Antibody binding to a DUF4926 domain-containing protein

This site on a DUF4926 domain-containing protein from Pseudomonadota poses a mixed chemical problem. Its strands place hydrophobic side chains beside an arginine and acidic residues, while its loops offer glycines, more acids and a histidine. The antibody Fv variants ranked here all face that patchwork. Every structure and binding verdict is computed, with no experiment behind it.

Target: MALKFVVCVQKEGLGDFDGDDLTIGRLYEIVEEDAGHGMARVIDDSGEDFLYPTTCFEAVSVSEPTAHRLHEMLALAA

Starting design: VH: QVQLVQSGAEVKKPGASVKVSCKAFGYSFKKYLTHWVRQAPGQGLEWVGWINPAYGLTNYAQKFQGRVTMTRDTSISTAYMELSRLRSDDTAVYYCARMYFPKEKSSIWGQGTMVTVSS VL: DIQMTQSPSSVSASVGDRVTIACRASESVESFLNWYQQRPGKAPQLLIYAASNLQSGVPSRFSGSGSGTDFTLTINSLQPEDFATYYCQQTGYLELTFGGGTKLEIK

This is the structural model for those sequences.
Amino acid sequence: MALKFVVCVQKEGLGDFDGDDLTIGRLYEIVEEDAGHGMARVIDDSGEDFLYPTTCFEAVSVSEPTAHRLHEMLALAA
Amino acid sequence: QVQLVQSGAEVKKPGASVKVSCKAFGYSFKKYLTHWVRQAPGQGLEWVGWINPAYGLTNYAQKFQGRVTMTRDTSISTAYMELSRLRSDDTAVYYCARMYFPKEKSSIWGQGTMVTVSS
Amino acid sequence: DIQMTQSPSSVSASVGDRVTIACRASESVESFLNWYQQRPGKAPQLLIYAASNLQSGVPSRFSGSGSGTDFTLTINSLQPEDFATYYCQQTGYLELTFGGGTKLEIK
């Protein structure tokens, strides 16, 4: 399974919360692609995965070795 | 063990409001959308909207915009749907559901709440 | 809004028959289409997700096919417990929509 990453580019439309567990400009790993809800499951700053609107993010393309390195680094930072 | 349990049947007059509750058991309530779907007697399924319990973000079908409010209380893993300015064609069974998501590969529905609107 | 049109609205069939139910979307939903079964007095149950994938515990006599705008649910060798109403549902857009349903009745 290919590791996928996104950068948070905006936090509009997050309802009652201001998105304390998302930081604009920060890289996040997508755990699972949302099949048709307009949502992505992302490991946020809490280290837990939650559904977020896909409009919060831009996709980031990285090489396979870099993707694995980022996966390990983000898991340690949590 | 995973289940959604809804509040009991309601009888309302036109113009009133109704609030249906949906309590989640056996899964992390905040991690998944909770959908609301209704079904009038003898009719098909109609999607009303969803709430993301983590943030309270909602998305309503255009037909219900302005009349429906979805909320939640994460401390008791409970979602709510309130429908206002009721009319007779709002008579239906109202379901809450956690619908299919690739990781879970499952669909969990509440038992349904009959709401009857009659003069 | 994406309109989902199911046909037929009802069908009468006998145990052992093969039944095919069609669902058409007004715009492409790619493969983001589910099929539900609803028995009288019960909540709907997921049969097929993402157009063609069987939900766990669903008998192999059920199958789904299609992509884009045209989808089909097929039931091979109909069983007594299959007499129910069937709904397609698109999940390709923020607003979800169900088809109008197909009632499968015993002949």

H: and L: mark the antibody's heavy and light chains, and unprefixed residues belong to the target. Numbering is sequential along each chain. Each mutant is built on the running best, initially the starting design, and is carried forward only if it ranks higher.

Q: If the running best acquires H:H35Q and H:N52F, which direction would predicted binding move?

A: Downward, most likely. H:Asn52 hydrogen-bonds to the Leu51 backbone, which a phenylalanine side chain cannot do, and H:His35 grazes His37. The mutant has no reliable pose, and neither substitution can be blamed alone.

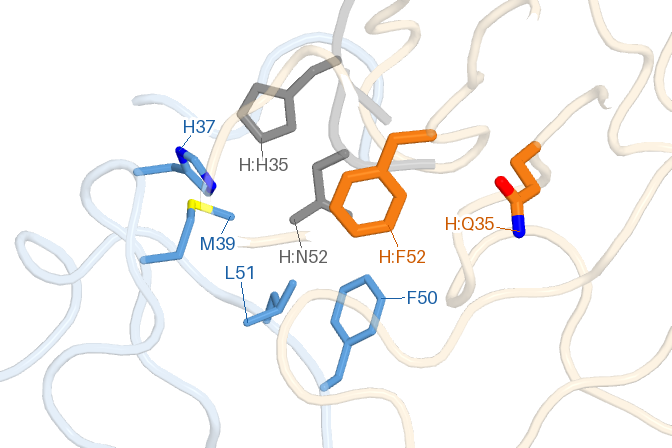
H:N52F and H:H35Q near His37, Met39 and Leu51, with old side chains gray, new ones orange and target residues blue. These views use one predicted model apiece and draw its polar contacts as dashes; only those that persist from model to model count as bonds in the text.

Q: Are H:W50S and H:F101D together expected to be affinity-enhancing or affinity-reducing?

A: Expected to be enhancing, and both are kept. H:Ser50 gives up the tryptophan's packing on Met39. In CDR-H3, H:Asp101 trades packing on Leu51 for a salt bridge with Arg41, despite nearby Glu32, while H:Lys103 gains a bridge to Asp49. The new charge pairs may outweigh the lost packing.

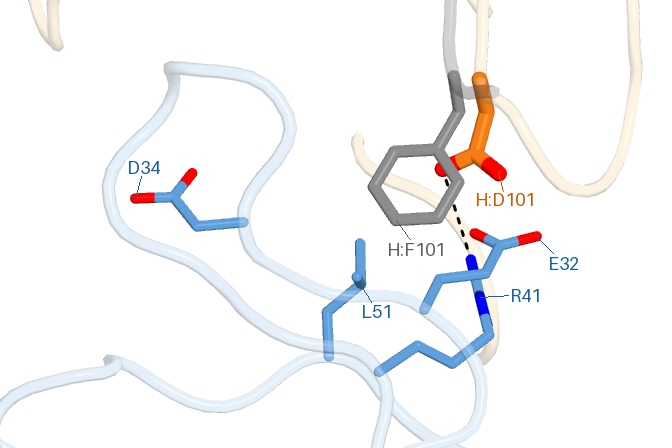
H:F101D with Glu32, Asp34, Arg41 and Leu51.

Q: Hypothetically, would H:A54D, H:L57F and L:Y93H make this binder worse or better?

A: Far worse, by prediction. H:Ala54 lightly touches Phe17 and Phe50, H:Leu57 skims Met39 and Pro53, and L:Tyr93 shares a backbone hydrogen bond with Gly36. An acid may suit those aromatic neighbors poorly, but the mutant's placement is too uncertain to tell.

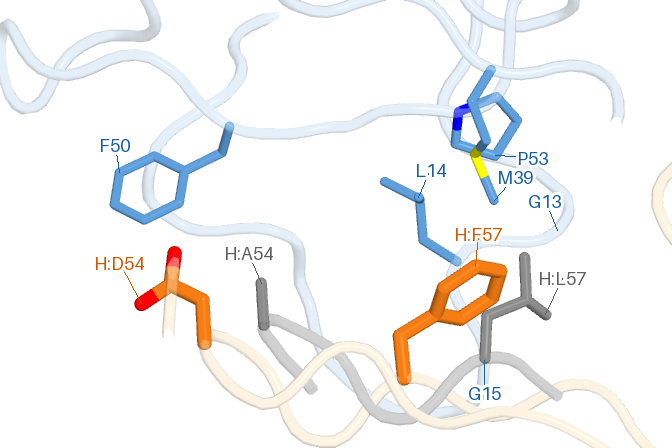
H:L57F and H:A54D with Met39, Phe50 and Pro53.

Q: Should H:M99E go into the affinity-maturation round?

A: No; it seems to undermine modelled binding. H:Met99 has no lasting contact, whereas glutamate hydrogen-bonds to His37. However, H:Pro102 loses Ala35 and H:Lys103 loses Arg41 and Asp49, suggesting that the acid unsettles CDR-H3.

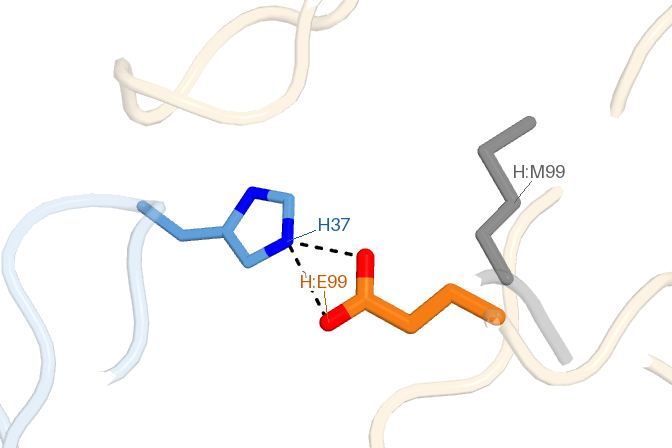
H:M99E with His37.

Q: If the running best acquires H:L33R and H:L57I, where would predicted binding go?

A: Sharply downward, most likely. H:Leu33 rests against Leu51, while H:Leu57 makes only glancing contacts. No dependable pose emerges. A long, charged arginine plausibly fits that hydrophobic spot badly, though it is not tested alone.

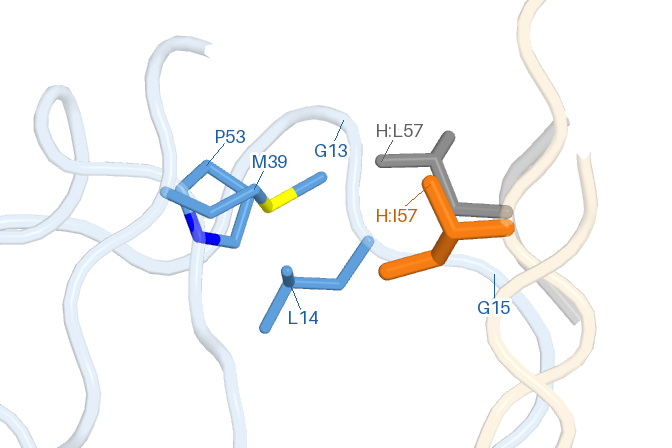
H:L57I laid onto the earlier design's pose, with Gly13, Met39 and Pro53.

Q: Are H:Y55N and L:L94V expected to enhance or reduce affinity?

A: Expected to do neither, so the running best stands. H:Asn55 loses the tyrosine's packing on Leu14, Phe17, Tyr52 and Pro53 and its bond to Leu51, but keeps the backbone bond with Asp16. L:Val94 brushes His37 and Gly38 as leucine does. H:Leu33 gains Met39, yet the contacts do not fully explain this tolerance.

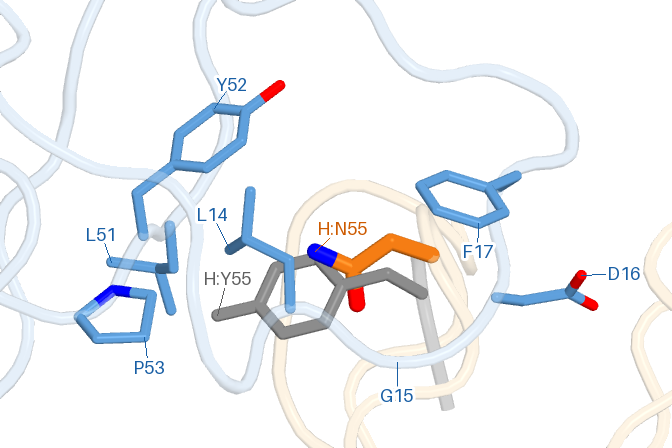
H:Y55N with Leu14, Asp16, Phe17 and Tyr52.

Q: Hypothetically, would H:K31R and H:Y55D make binding worse or better?

A: Much worse in the model, with no trustworthy pose. H:Lys31 forms salt bridges with Glu48 and Asp49, and H:Tyr55 bonds to the Asp16 backbone. Arginine keeps the charge but changes the shape, and aspartate might repel Asp16. Either could contribute.

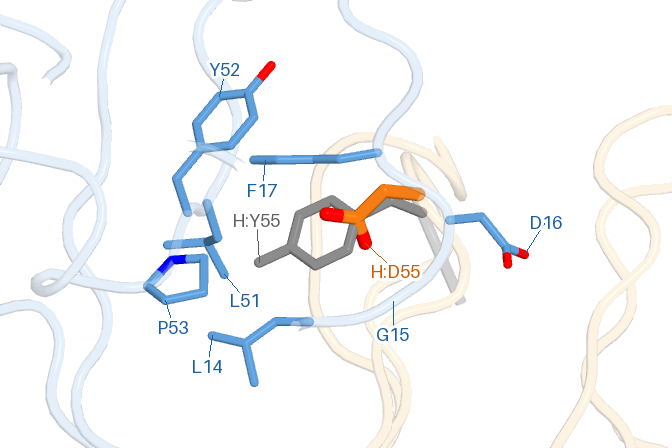
H:Y55D with Leu14, Asp16, Phe17 and Tyr52.

Q: Should H:K31I join the affinity-maturation round?

A: No; it is predicted to weaken binding. Isoleucine preserves the backbone hydrogen bond to Arg41 and the packing on Phe50, but loses the salt bridges with Glu48 and Asp49. The lysine's charge therefore appears to matter.

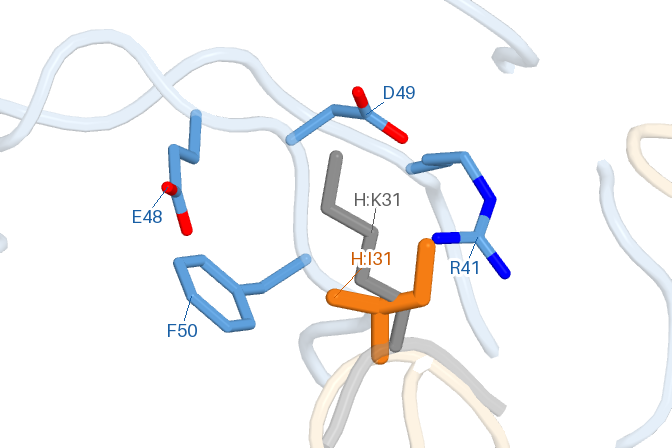
H:K31I with Arg41, Glu48, Asp49 and Phe50.

Q: If the running best acquires H:N52L, which way would computed binding move?

A: Steeply downward, most likely. Leucine resembles asparagine in size but cannot make its side-chain hydrogen bond to the Leu51 backbone. The mutant cannot be placed confidently, suggesting that this version of the antibody depends on that bond.

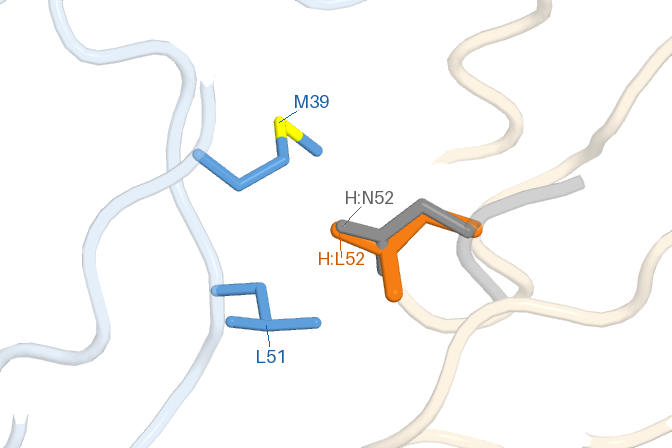
H:N52L with Met39 and Leu51.

Q: Are H:L33N and H:D101I expected to be affinity-enhancing or affinity-reducing?

A: Expected to be strongly reducing. A polar amide replaces the leucine against Leu51, and a hydrocarbon replaces the acid paired with Arg41. Both look like chemical mismatches, although no firm pose is available to check.

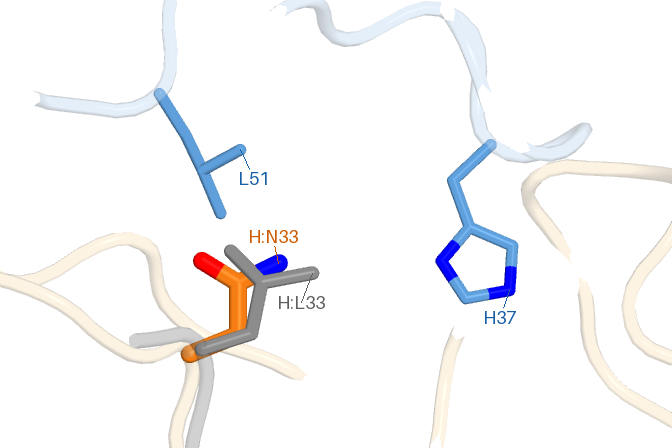
H:L33N laid onto the earlier design's pose, with His37 and Leu51.

Q: Hypothetically, would H:K30H make this binder worse or better?

A: Far worse, the prediction says. H:Lys30 lies against Phe50, a fit that the shorter, stiffer histidine may not reproduce. The mutant's pose is unresolved, and this contact alone hardly explains so large a drop.

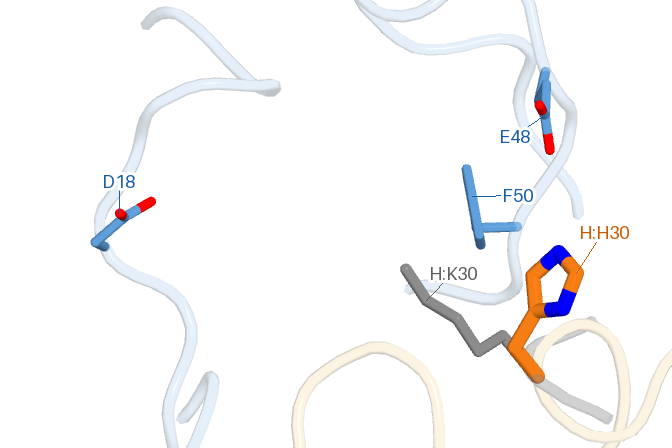
H:K30H with Asp18, Glu48 and Phe50.

Q: Should L:G92K go into the affinity-maturation round?

A: Yes; it seems to boost predicted binding and is carried forward. In CDR-L3, L:Gly92 only grazes Gly36, whereas lysine makes a backbone-to-backbone hydrogen bond with His37. The benefit may come from restraining a flexible backbone rather than adding charge.

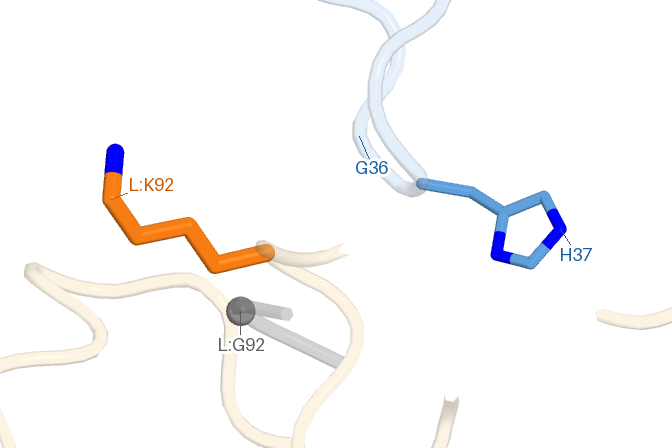
L:G92K with Gly36 and His37.

Q: If the running best acquires H:L33A and L:E95P, where would modelled binding go?

A: Far downward, most likely. H:Leu33 packs against His37, Met39 and Leu51, while alanine scarcely reaches Leu51. L:Pro95 loses the glutamate's faint touch on His37, and packing on that histidine shifts from L:Leu96 to L:Leu94. A hydrophobic gap, a reshaped loop or both could be responsible.

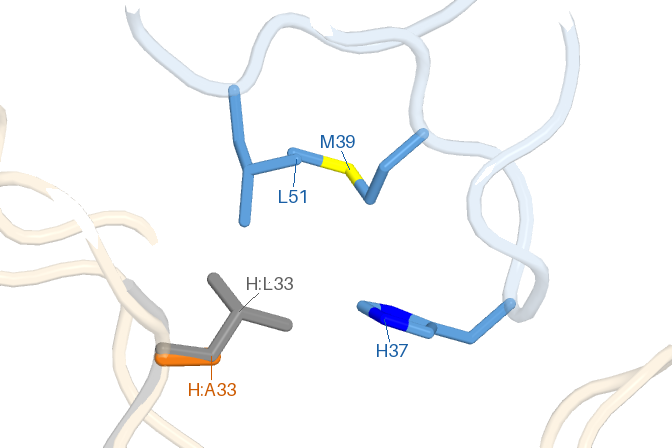
H:L33A with His37, Met39 and Leu51.

Q: Are H:Y32N, H:D101N and L:L94Y expected to enhance or reduce affinity?

A: Expected to reduce it greatly, leaving no credible pose. H:Tyr32 packs against Arg41, H:Asp101 pairs with its charge, and the L:Leu94 backbone bonds to His37. Removing both ring and acid from Arg41 may be costly, as may the bulkier light-chain residue.

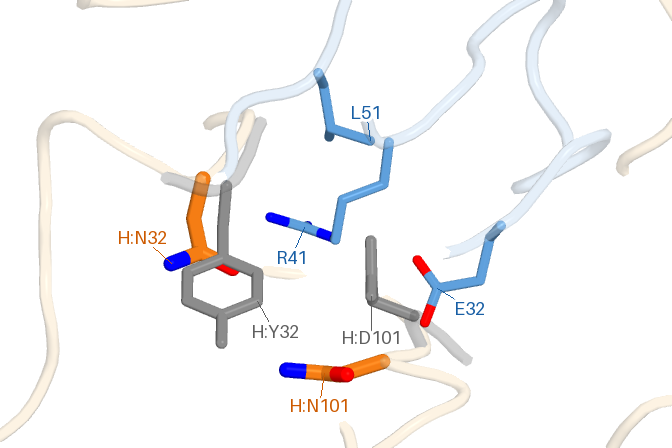
H:D101N and H:Y32N laid onto the earlier design's pose, with Glu32, Arg41 and Leu51.

Q: Hypothetically, would H:N52L, L:T91D and L:L94I make binding worse or better?

A: Better, by prediction, and all three are kept. H:Leu52 packs against Leu51 instead of hydrogen-bonding to it. L:Asp91 retains the backbone bond with His37, while L:Ile94 loses its own. H:Ala54 and H:Leu57 gain packing on Phe50 and Met39 respectively, as CDR-H1 loses contacts with Arg41 and Leu51. Since H:N52L alone ranks far worse, the altered light chain, which now also carries L:Lys92, presumably compensates. The contacts do not show how.

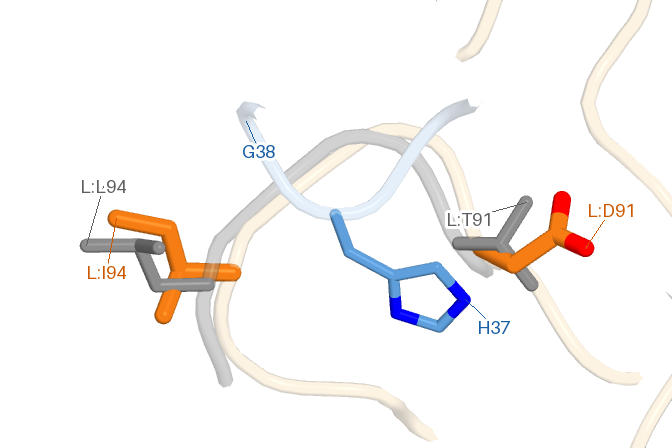
L:T91D and L:L94I with His37 and Gly38.

Q: Should H:K31L and H:Y55I join the affinity-maturation round?

A: No; they seem to undermine computed binding, and the pose changes. H:Lys31 engages Glu48 and Phe50, whereas H:Leu31 meets Met73 and Leu74. H:Ile55 touches Val60 in place of the tyrosine's patch around Phe17. Losing charge and ring together may release the original site.

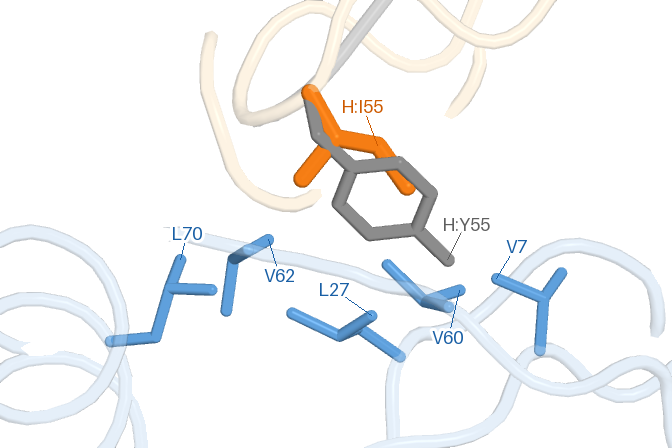
H:Y55I with Val7, Leu27, Val60, Val62 and Leu70, the old binder laid onto the new pose.

Q: If the running best acquires H:S50W and H:L52N, which direction would predicted binding move?

A: Upward, most likely, and both starting residues are reinstated. Unlike serine, H:Trp50 reaches His37 and Met39, while H:Asn52 swaps packing for the Leu51 backbone bond. CDR-H1 regains its Arg41 and Leu51 contacts, though H:Ala54 and H:Leu57 lose packing. The credit belongs to the pair.

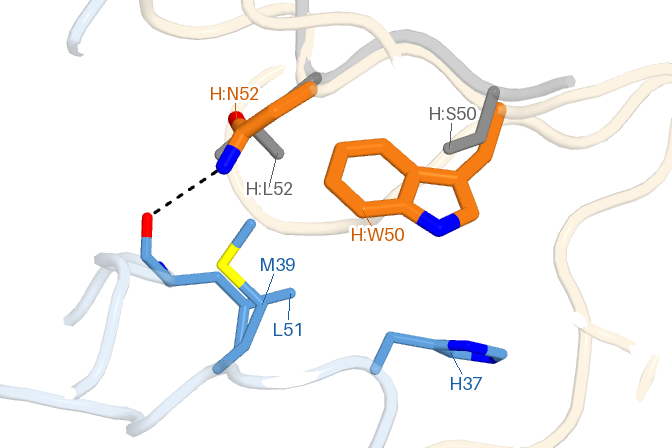
H:L52N and H:S50W with His37, Met39 and Leu51.

Q: Is H:M99D expected to be affinity-enhancing or affinity-reducing?

A: Expected to be reducing. Methionine has no stable contact, and aspartate merely skims Ala35 and His37. Meanwhile H:Asp101 loses its Arg41 salt bridge and H:Pro102 leaves Ala35. As with glutamate, an acid here appears to disturb the rest of the loop.

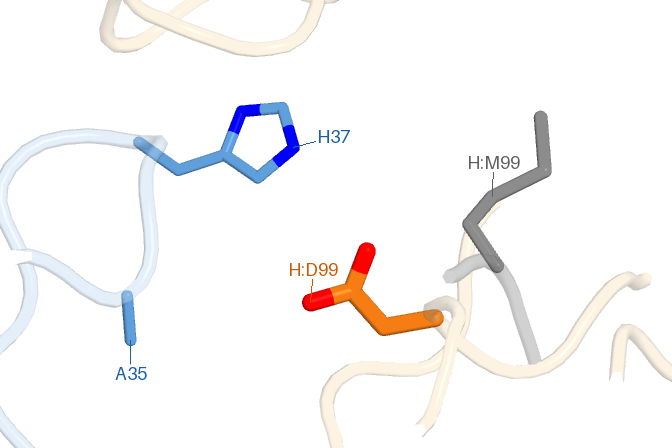
H:M99D with Ala35 and His37.

The overall best carries H:F101D, L:T91D, L:G92K and L:L94I. It has a confidently modelled interface and is predicted to bind far better than the starting design.

Final design: VH: QVQLVQSGAEVKKPGASVKVSCKAFGYSFKKYLTHWVRQAPGQGLEWVGWINPAYGLTNYAQKFQGRVTMTRDTSISTAYMELSRLRSDDTAVYYCARMYDPKEKSSIWGQGTMVTVSS VL: DIQMTQSPSSVSASVGDRVTIACRASESVESFLNWYQQRPGKAPQLLIYAASNLQSGVPSRFSGSGSGTDFTLTINSLQPEDFATYYCQQDKYIELTFGGGTKLEIK

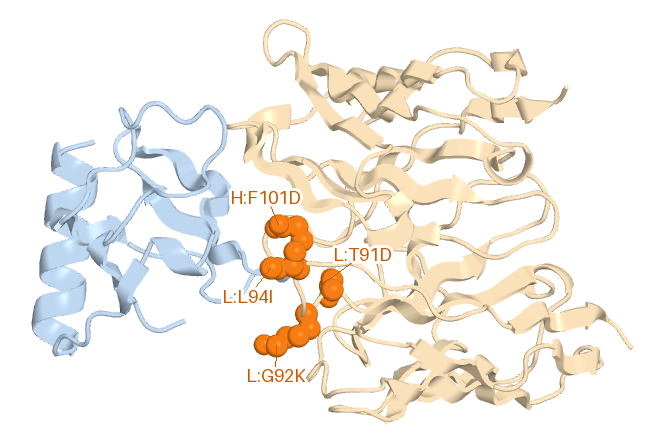
The final complex, with the target pale blue, the binder pale orange and side chains that differ from the start as orange spheres.

The predictions favor matched charges around a hydrophobic center. H:Lys31 supplies a positive charge for Glu48 and Asp49, H:Lys103 also pairs with Asp49, and H:Asp101 supplies an acid for Arg41. Bulky nonpolar H:Leu33 and H:Trp50 cover His37, Met39 and Leu51, the amide of H:Asn52 bonds to the Leu51 backbone, and H:Lys30 lies against Phe50. CDR-L3 holds His37 largely through backbone bonds and ranks best with L:Asp91, L:Lys92 and L:Ile94, of which only the lysine is tested alone.

The predictions disfavor an acid replacing H:Met99, histidine replacing H:Lys30 and an uncharged hydrophobe replacing H:Lys31. Every mutant with a small, polar or charged replacement for H:Leu33 also ranks far worse, though always alongside another substitution. H:Tyr55, despite its broad contacts, appears able to give way to asparagine.